Researcher: What surface does this antibody Fv cover on its target, the N-terminal domain of a Coriobacteriales glutathione S-transferase?

The target sequence is MANFDDLKLYVLPGCPFCAKVDAFLDEHDIQIEHLDVTQGTNGDDLVRIGGKRQCPCLLIDGKPMYESGDIIDYLAGRIGADAPKHEGGGACHFVPGGGHVCD

The starting design is VH: EVQLVESGGGLIQPGGSLRLSCSASEFTFSKSWMTWVRQAPGKGLEWVSIIFNSGSTRYADSVKGRFSISRDDSRNTLYLQMNSLRAEDTAVYYCARASFSVSSRYGLDALDIWGQGTMVTVSS VL: QSALTQPPSASGSPGQSVTISCTGTRSDVGLGDGVSWYQQHPGKAPKLIISEVSKRPSGVPARFSGSKSGNRASLTVSGLQTEDEADYYCSSYDFNGLRYVFGTGTKVTVL

Predicted complex (target, then binder):
């Protein structure tokens, strides 16, 4: 099992773009800490670190990368695989109190 | 063969409770989003609830606070606990699996596998 | 939560074509590439016949086709056969509600 301790993934449950990243992770047996933005201070922490209330967001040594397509391309490059064909990426935006909009 | 089989339906009085089960076979249940969809006699399909692979849940407004969806990944089983049942909850209840594709823009695909349904009748 | 709008019925003779519309909003049909269609015969569970707007699962006849423009998706059943008499539902994932939404259903009659 490969070691990805430098990576953390912020997610919103039910976000299709987060599910897309998870599908890539599962296919390649990549284990990354997941931080659910609806739990604890995770949503506020993400805004402090990355500047946007937006998921998915991959932290790479604490530096934010938004957008599911970019995240998948990064992970493919990291493991030496060809980037999977995909029609782009997207994100879900969330608010305090549980509201959200996906693009 | 990939299958979903619902059970636990029956006749119950208003205010009563029932627990539905959905047994899954021949796919990786723990990685799937699972749904309950109901159909009142002679009516259309109505989404009831979803449980994501994370364990997080969402409910239709008409059942929120009364129904509870859950999953047991070790037993490949989806549940729907239905409390405070009303006559308007009378329906065939289907479980269904969502599928995903890395190649599509949104990753989300259709409800590709459905059970045969279990009938719940709420009547005095 | 709102249902997607479908005509309540459609009909055609054997060999003809029927087209069923499915009208939603930007947050479901408009944004999604996951519009799906289900066929349901009386007393049976729904069966997926179209996914991702226009894809046919293995075993679904080529006479079923789908398309989308804006907030409206369409299912066309060409070369109607008697076994195509059924109820048809569209569905999409609503990205605002993070939930599936079904259409109101269309009964197709083969005359």
């Amino acid at each position: 099992m490969a070691n990805f301790d430098d990576l953390k993934l912020y997610v919103l449950p039910g976000c299709p773009f987060c599910a897309k990243v998870d599908a890539f992770l599962d296919e390649h047996d990549i284990q990354i800490e997941h931080l659910d933005v609806t739990q604890g201070t995770n949503g506020d922490d993400l805004v402090r670190i990355g500047g946007k209330r937006q998921c998915p967001c991959l932290l790479i040594d604490g530096k934010p990368m938004y957008e599911s397509g970019d995240i998948i391309d990064y992970l493919a490059g990291r493991i030496g695989a060809d980037a999977p064909k995909h029609e782009g990426g997207g994100a879900c935006h969330f608010v305090p109190g549980g509201g959200h909009v996906c693009d | 063969e990939v299958q979903l089989v619902e059970s636990g339906g029956g006749l119950i009085q208003p205010g009563g409770s029932l627990r539905l089960s959905c047994s899954a076979s021949e796919f990786t249940f723990s990685k799937s989003w699972m749904t309950w969809v109901r159909q009142a006699p002679g009516k259309g399909l109505e989404w009831v609830s979803i449980i994501f692979n994370s364990g997080s849940t969402r409910y239709a407004d008409s059942v929120k606070g009364r129904f509870s969806i859950s999953r047991d990944d070790s037993r490949n089983t989806l549940y729907l606990q239905m409390n405070s049942l009303r006559a308007e909850d009378t329906a065939v209840y289907y479980c269904a699996r969502a599928s995903f594709s890395v190649s599509s823009r949104y990753g989300l695909d259709a409800l590709d596998i459905w059970g045969q349904g279990t009938m719940v009748t709420v009547s005095s | 939560q709102s249902a997607l709008t479908q005509p309540p019925s459609a009909s055609g003779s054997p060999g003809q074509s029927v087209t069923i519309s499915c009208t939603g909003t930007r947050s479901d049909v408009g944004l999604g590439d996951g519009v799906s269609w289900y066929q349901q015969h009386p007393g049976k569970a729904p069966k997926l016949i179209i996914s991702e707007v226009s894809k046919r699962p293995s075993g679904v006849p080529a006479r079923f086709s789908g398309s989308k423009s804006g907030n409206r998706a369409s299912l066309t059943v060409s070369g109607l056969q008697t076994e195509d008499e059924a109820d048809y539902y569209c569905s999409s994932y609503d990205f605002n509600g993070l939930r599936y939404v079904f259409g109101t259903g269309t009964k197709v009659t083969v005359l």

Modeller: It covers the target's Pro13–Gly14 loop, the following helix from Pro16 to Asp26, and parts of the C-terminal stretch, including Pro84 and His100. HC and LC denote the antibody's heavy and light chains, each numbered sequentially. All structures and outcomes here come from computation, not from measurements of binding.

Researcher: Is the HC Lys31→Met variant a weaker or stronger partner for the target?

Modeller: Stronger, by prediction, so it becomes the working design. In CDR-H1, lysine rests against target Asp26, while methionine reaches both Asp22 and Asp26. HC Val102 also gains contact with target Ile72. Even beside these acids, close packing may matter more than a positive charge.

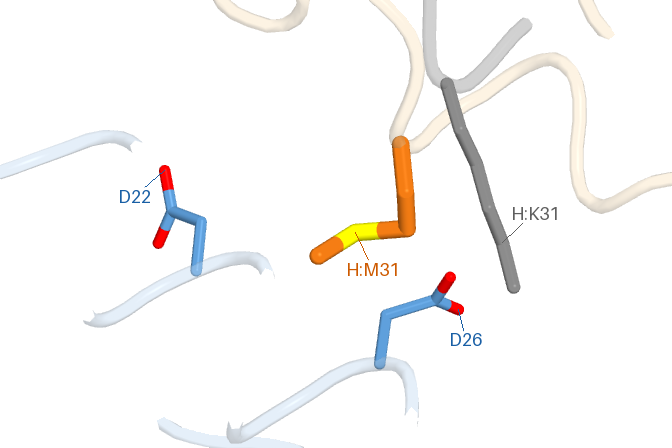
HC Lys31→Met beside target Asp22 and Asp26, with the old side chain gray, the new one orange and target residues blue. Dashes in these pictures mark polar contacts in a single prediction; the description keeps to bonds found in a majority of the models.

Researcher: Does LC Phe95→Leu do anything to binding?

Modeller: Yes, it is predicted to weaken it greatly. The CDR-L3 phenylalanine lies against target Pro16 and Cys102, and with leucine the complex cannot be placed reliably. Aromatic faces stack well on proline, which a smaller, branched side chain probably cannot imitate.

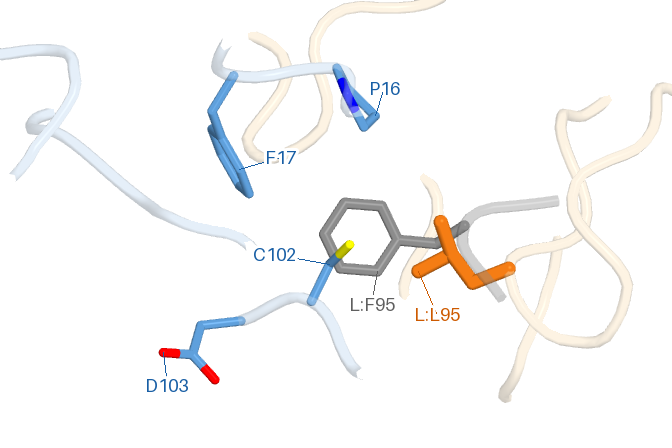
LC Phe95→Leu, overlaid on the earlier pose, near target Pro16 and Cys102.

Researcher: How does HC Arg58→Leu compare with the working design in affinity?

Modeller: It is predicted to fall far short, with no dependable binding arrangement. This CDR-H2 arginine makes no lasting contact with the target here, so contacts do not explain the loss.

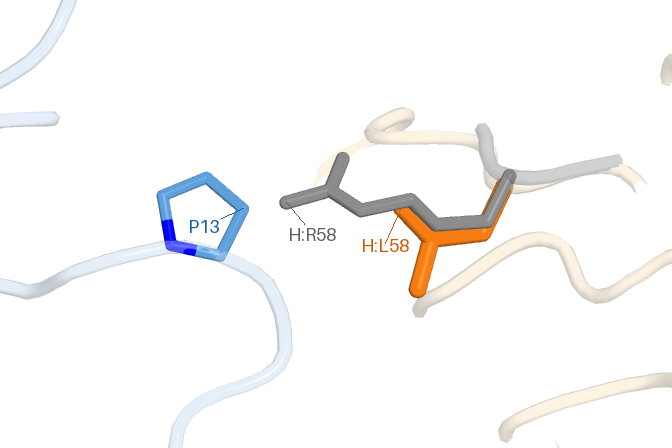
HC Arg58→Leu, overlaid on the earlier pose, near target Pro13.

Researcher: Indicate whether HC Arg105→Lys raises, lowers or preserves binding.

Modeller: It preserves predicted binding, and arginine stays. Lysine loses arginine's contact with target Phe17 but keeps the backbone hydrogen bond from this CDR-H3 position to target Lys20. Another long, flexible, positive side chain seems to serve equally well.

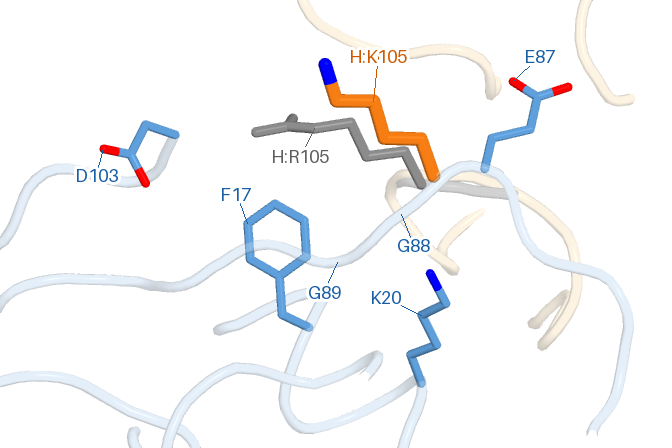
HC Arg105→Lys near target Phe17, Lys20 and Glu87.

Researcher: Does HC Tyr106→Lys make a weaker or stronger partner?

Modeller: Neither, the prediction suggests, so tyrosine stays. In CDR-H3, tyrosine touches target Pro16, whereas lysine lies against Phe17 and hydrogen-bonds to the backbone of Asp103. HC Trp33 and Ser54 also pick up target Cys15 and Pro13, respectively. The gains and the loss may simply balance.

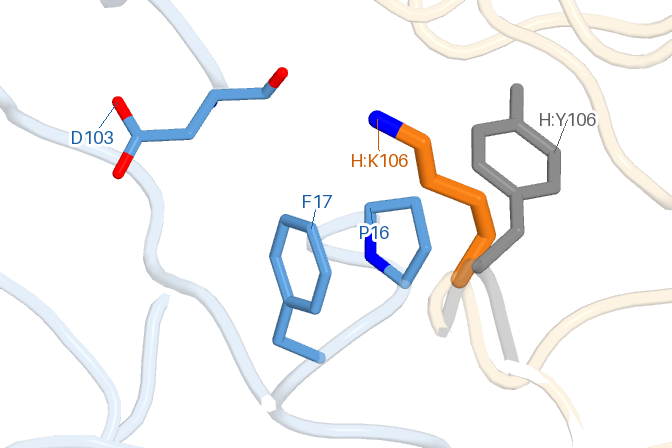
HC Tyr106→Lys near target Pro16, Phe17 and Asp103.

Researcher: Does HC Asn53→Thr affect binding at all?

Modeller: Yes, predicted binding drops sharply. The CDR-H2 asparagine hydrogen-bonds to target Asp22, and the threonine variant has no trustworthy placement. Threonine's shorter reach may cost a bond that this version of the design relies on.

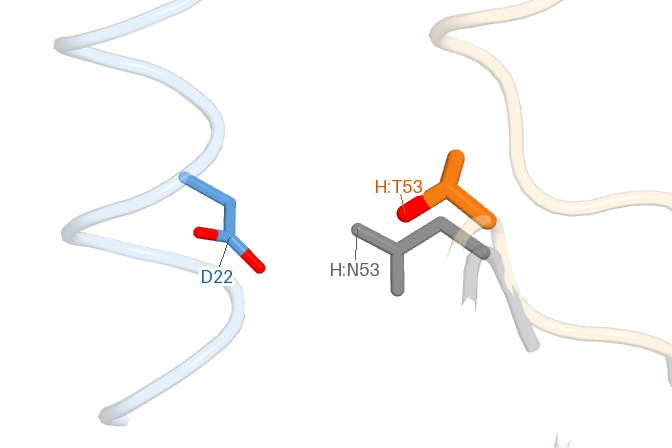
HC Asn53→Thr, overlaid on the earlier pose, near target Asp22.

Researcher: How does LC Tyr93→Ile measure up to the working design?

Modeller: Its expected affinity is far lower, and how it would sit on the target is uncertain. The CDR-L3 tyrosine hydrogen-bonds to the backbone of target Gly14 and leans on Pro16. Isoleucine has neither the hydroxyl nor the ring, and either loss could matter.

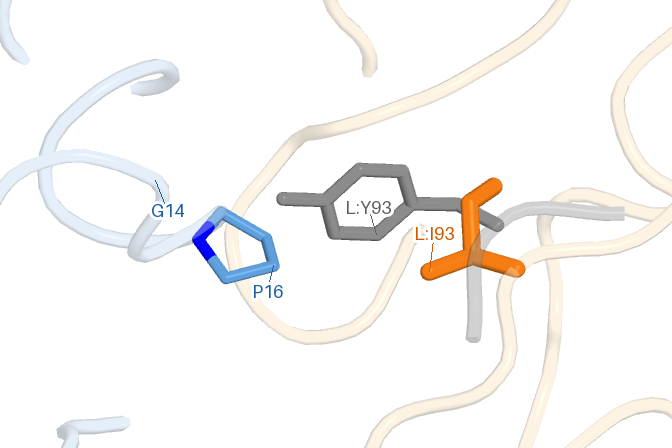
LC Tyr93→Ile, overlaid on the earlier pose, near target Gly14 and Pro16.

Researcher: Does LC Leu98→Phe raise, lower or preserve binding?

Modeller: It raises predicted binding greatly and joins HC Met31 in the working design. In CDR-L3, leucine touches target Gly14 and His100. Phenylalanine keeps those and adds Leu12, Pro13, Cys15, Cys92 and Cys102, apparently filling a largely nonpolar hollow between the loop and the C-terminal stretch. HC Ser54 also meets target Pro13, and LC Asp33 no longer sits near the like charge of target Glu87.

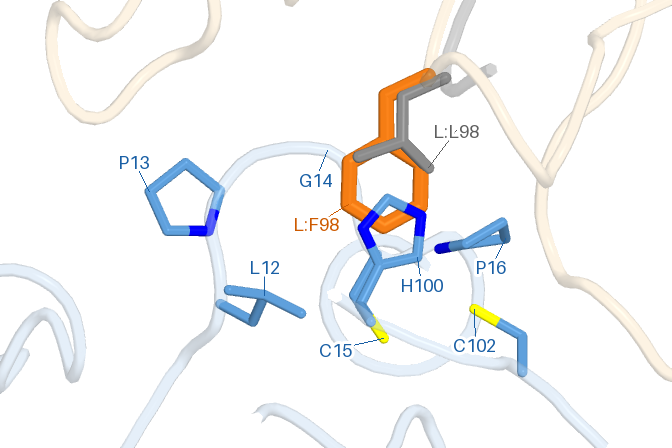
LC Leu98→Phe among target Leu12, Pro13, Gly14, Cys15, His100 and Cys102.

Researcher: Is LC Phe98→Ile a weaker or stronger partner?

Modeller: Much weaker, as modelled. Isoleucine retains only target Gly14 and His100, just as leucine does, so hydrophobicity without the broad ring seems insufficient. Other contacts shift too: LC Asn96 loses its backbone hydrogen bond to target His100, and LC Tyr93 leaves target Pro16. A new hydrogen bond between HC Ser56 and target Asp36 does not compensate.

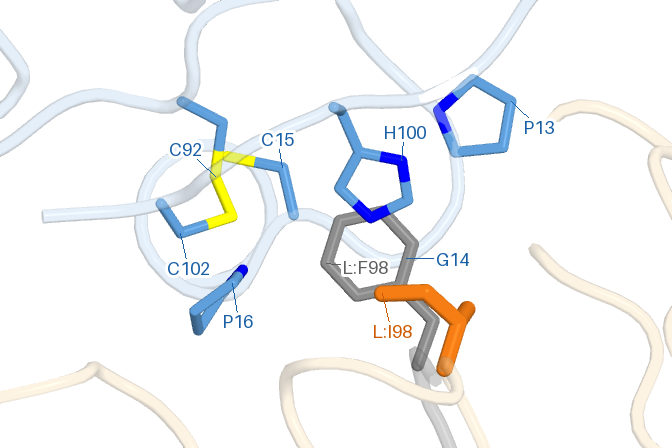
LC Phe98→Ile near target Gly14, Cys92, His100 and Cys102.

Researcher: Does HC Phe100→Met do anything to binding?

Modeller: Not really. It is predicted to be neutral, so phenylalanine remains. Both side chains extend from CDR-H3 onto Ala19 and Ala23 of the target helix. These small methyl groups appear content with nonpolar cover, aromatic or not.

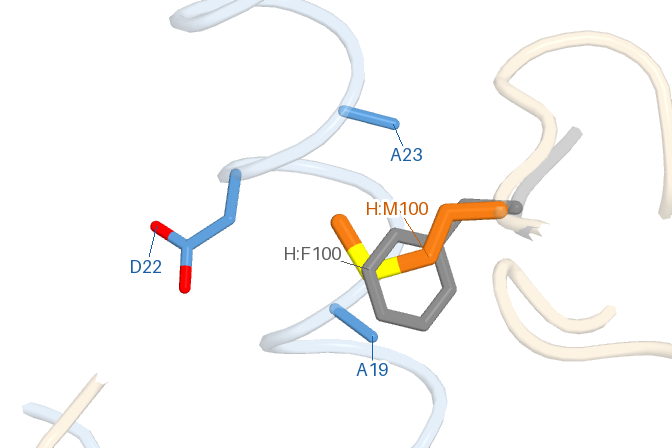
HC Phe100→Met beside target Ala19, Asp22 and Ala23.

Researcher: How does HC Arg105→Tyr compare with the working design?

Modeller: It falls far below it in computed affinity, and no reliable complex emerges. Here arginine touches target Glu87 as well as making its backbone hydrogen bond to target Lys20. Since lysine is tolerated, the position may need positive charge or flexibility, and tyrosine offers neither.

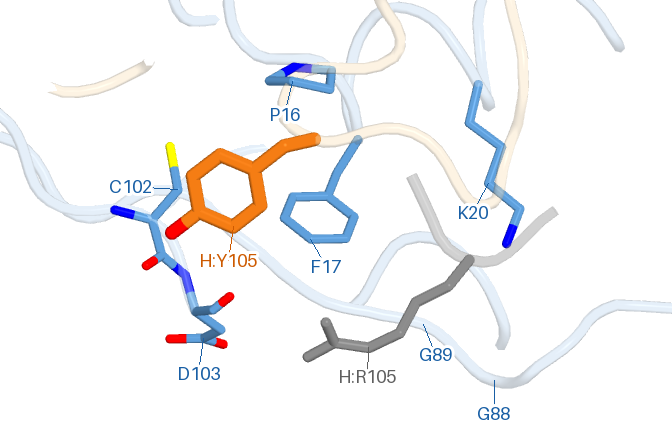
HC Arg105→Tyr, overlaid on the earlier pose, near target Phe17, Lys20 and Asp103.

Researcher: Tell me whether HC Ala110→Gly raises, lowers or preserves binding.

Modeller: It raises predicted binding, and the working design takes it on. Neither residue at this CDR-H3 position holds a contact with the target, but nearby HC Leu108 now reaches target Pro16. Glycine's extra backbone freedom may let the loop settle closer.

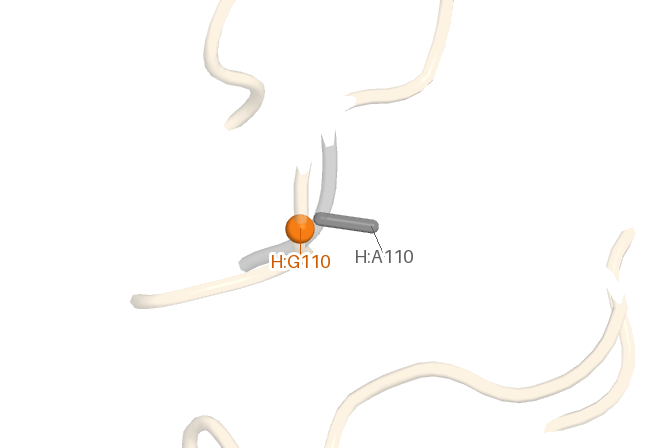
HC Ala110→Gly, with no target residue close enough to be drawn.

Researcher: With LC Phe98 and HC Gly110 now present, is HC Asn53→Thr a weaker or stronger partner?

Modeller: Apparently neither in this prediction, and asparagine stays. The hydrogen bond to target Asp22 gives way to a glancing contact, while HC Arg105 gains contact with target Glu87 and a hydrogen bond to the backbone of target Gly89. Unlike the earlier design, this one may have enough support elsewhere to spare the Asp22 bond.

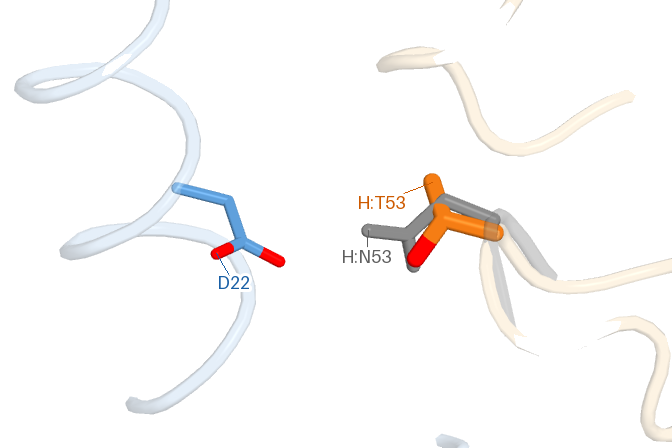
HC Asn53→Thr beside target Asp22.

Researcher: Does LC Tyr93→Phe change binding at all?

Modeller: Yes, it is expected to weaken it severely, and the antibody's placement becomes doubtful. Phenylalanine keeps a ring that could meet target Pro16 but lacks the hydroxyl. Together with the isoleucine result, that points to the hydrogen bond with target Gly14 as an anchor.

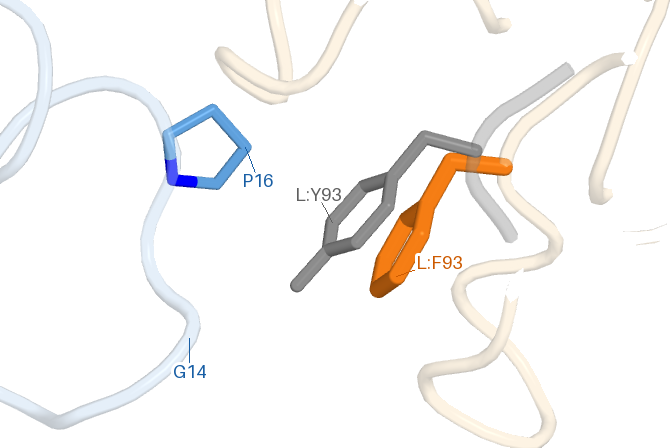
LC Tyr93→Phe, overlaid on the earlier pose, near target Gly14 and Pro16.

Researcher: Where does LC Phe98→Gln stand against the working design?

Modeller: Far behind in predicted affinity. Glutamine touches target Gly14 and His100 and hydrogen-bonds to the latter, but gives up the ring's contacts with Leu12, Pro13 and the cysteines. LC Asn96 again loses its backbone bond to target His100. A polar bond seems a poor exchange for filling this hollow.

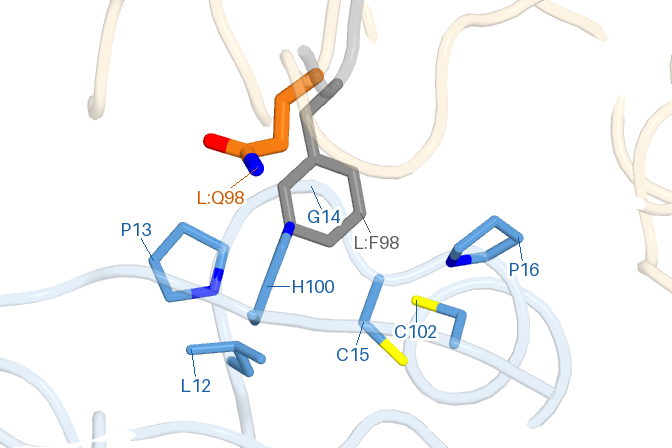
LC Phe98→Gln near target Leu12, Pro13, Gly14, His100 and Cys102.

Researcher: Is binding raised, lowered or preserved by HC Arg58→Tyr?

Modeller: Lowered, according to the prediction. Arginine now just grazes target Pro13, and tyrosine makes no persistent contact. So faint a contact hardly accounts for the decline.

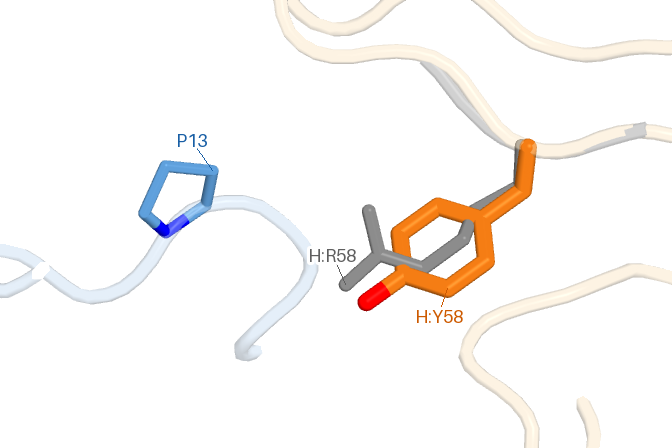
HC Arg58→Tyr near target Pro13.

Researcher: And is HC Arg58→Pro a weaker or stronger partner?

Modeller: Far weaker, the prediction indicates. Proline also misses target Pro13, and its constrained backbone could distort CDR-H2. Since leucine and tyrosine lose ground too, arginine may contribute through charge or by supporting the antibody's own structure, though the contacts establish neither.

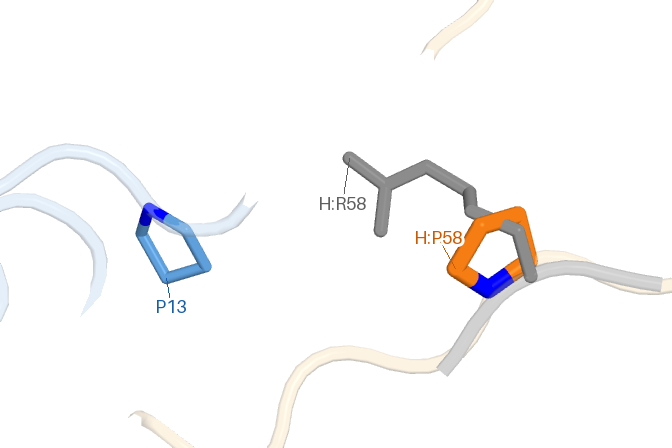
HC Arg58→Pro near target Pro13.

Researcher: Which design comes out best overall?

Modeller: The one carrying HC Lys31→Met/HC Ala110→Gly/LC Leu98→Phe. It is predicted to bind far better than the starting design, with a confidently modelled interface.

Its sequence is VH: EVQLVESGGGLIQPGGSLRLSCSASEFTFSMSWMTWVRQAPGKGLEWVSIIFNSGSTRYADSVKGRFSISRDDSRNTLYLQMNSLRAEDTAVYYCARASFSVSSRYGLDGLDIWGQGTMVTVSS VL: QSALTQPPSASGSPGQSVTISCTGTRSDVGLGDGVSWYQQHPGKAPKLIISEVSKRPSGVPARFSGSKSGNRASLTVSGLQTEDEADYYCSSYDFNGFRYVFGTGTKVTVL

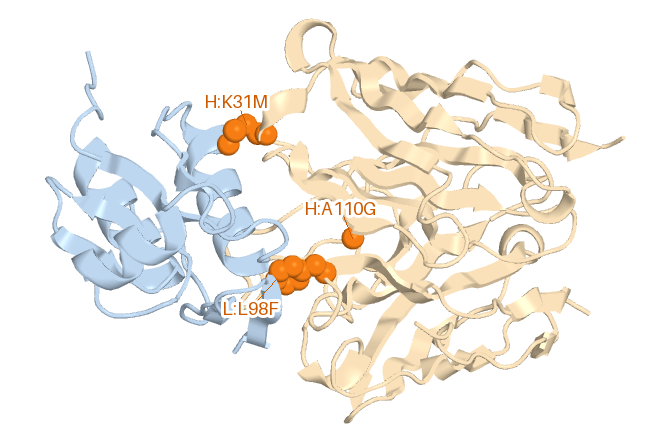
The final complex, with the target pale blue, the binder pale orange and side chains that differ from the start as orange spheres.

Researcher: What does this target want from a binder?

Modeller: The predictions favor an aromatic CDR-L3 above all. That means phenylalanine at LC 98 between the target's Leu12–Cys15 loop and its Cys92, His100 and Cys102, phenylalanine at LC 95 against target Pro16, and tyrosine at LC 93 with its hydroxyl reaching the target Gly14 backbone.

Along the target helix, they favor methionine at HC 31 and a nonpolar side chain, phenylalanine or methionine, at HC 100. Asparagine is the safer choice at HC 53, since threonine is tolerated only in the improved design. HC 105 suits arginine or lysine, HC 106 accepts tyrosine or lysine, and glycine at HC 110 seems to help indirectly.

They argue against smaller aliphatic or polar replacements for the CDR-L3 rings, removing the LC Tyr93 hydroxyl, putting tyrosine at HC 105, and replacing HC Arg58, however little it appears to touch the target.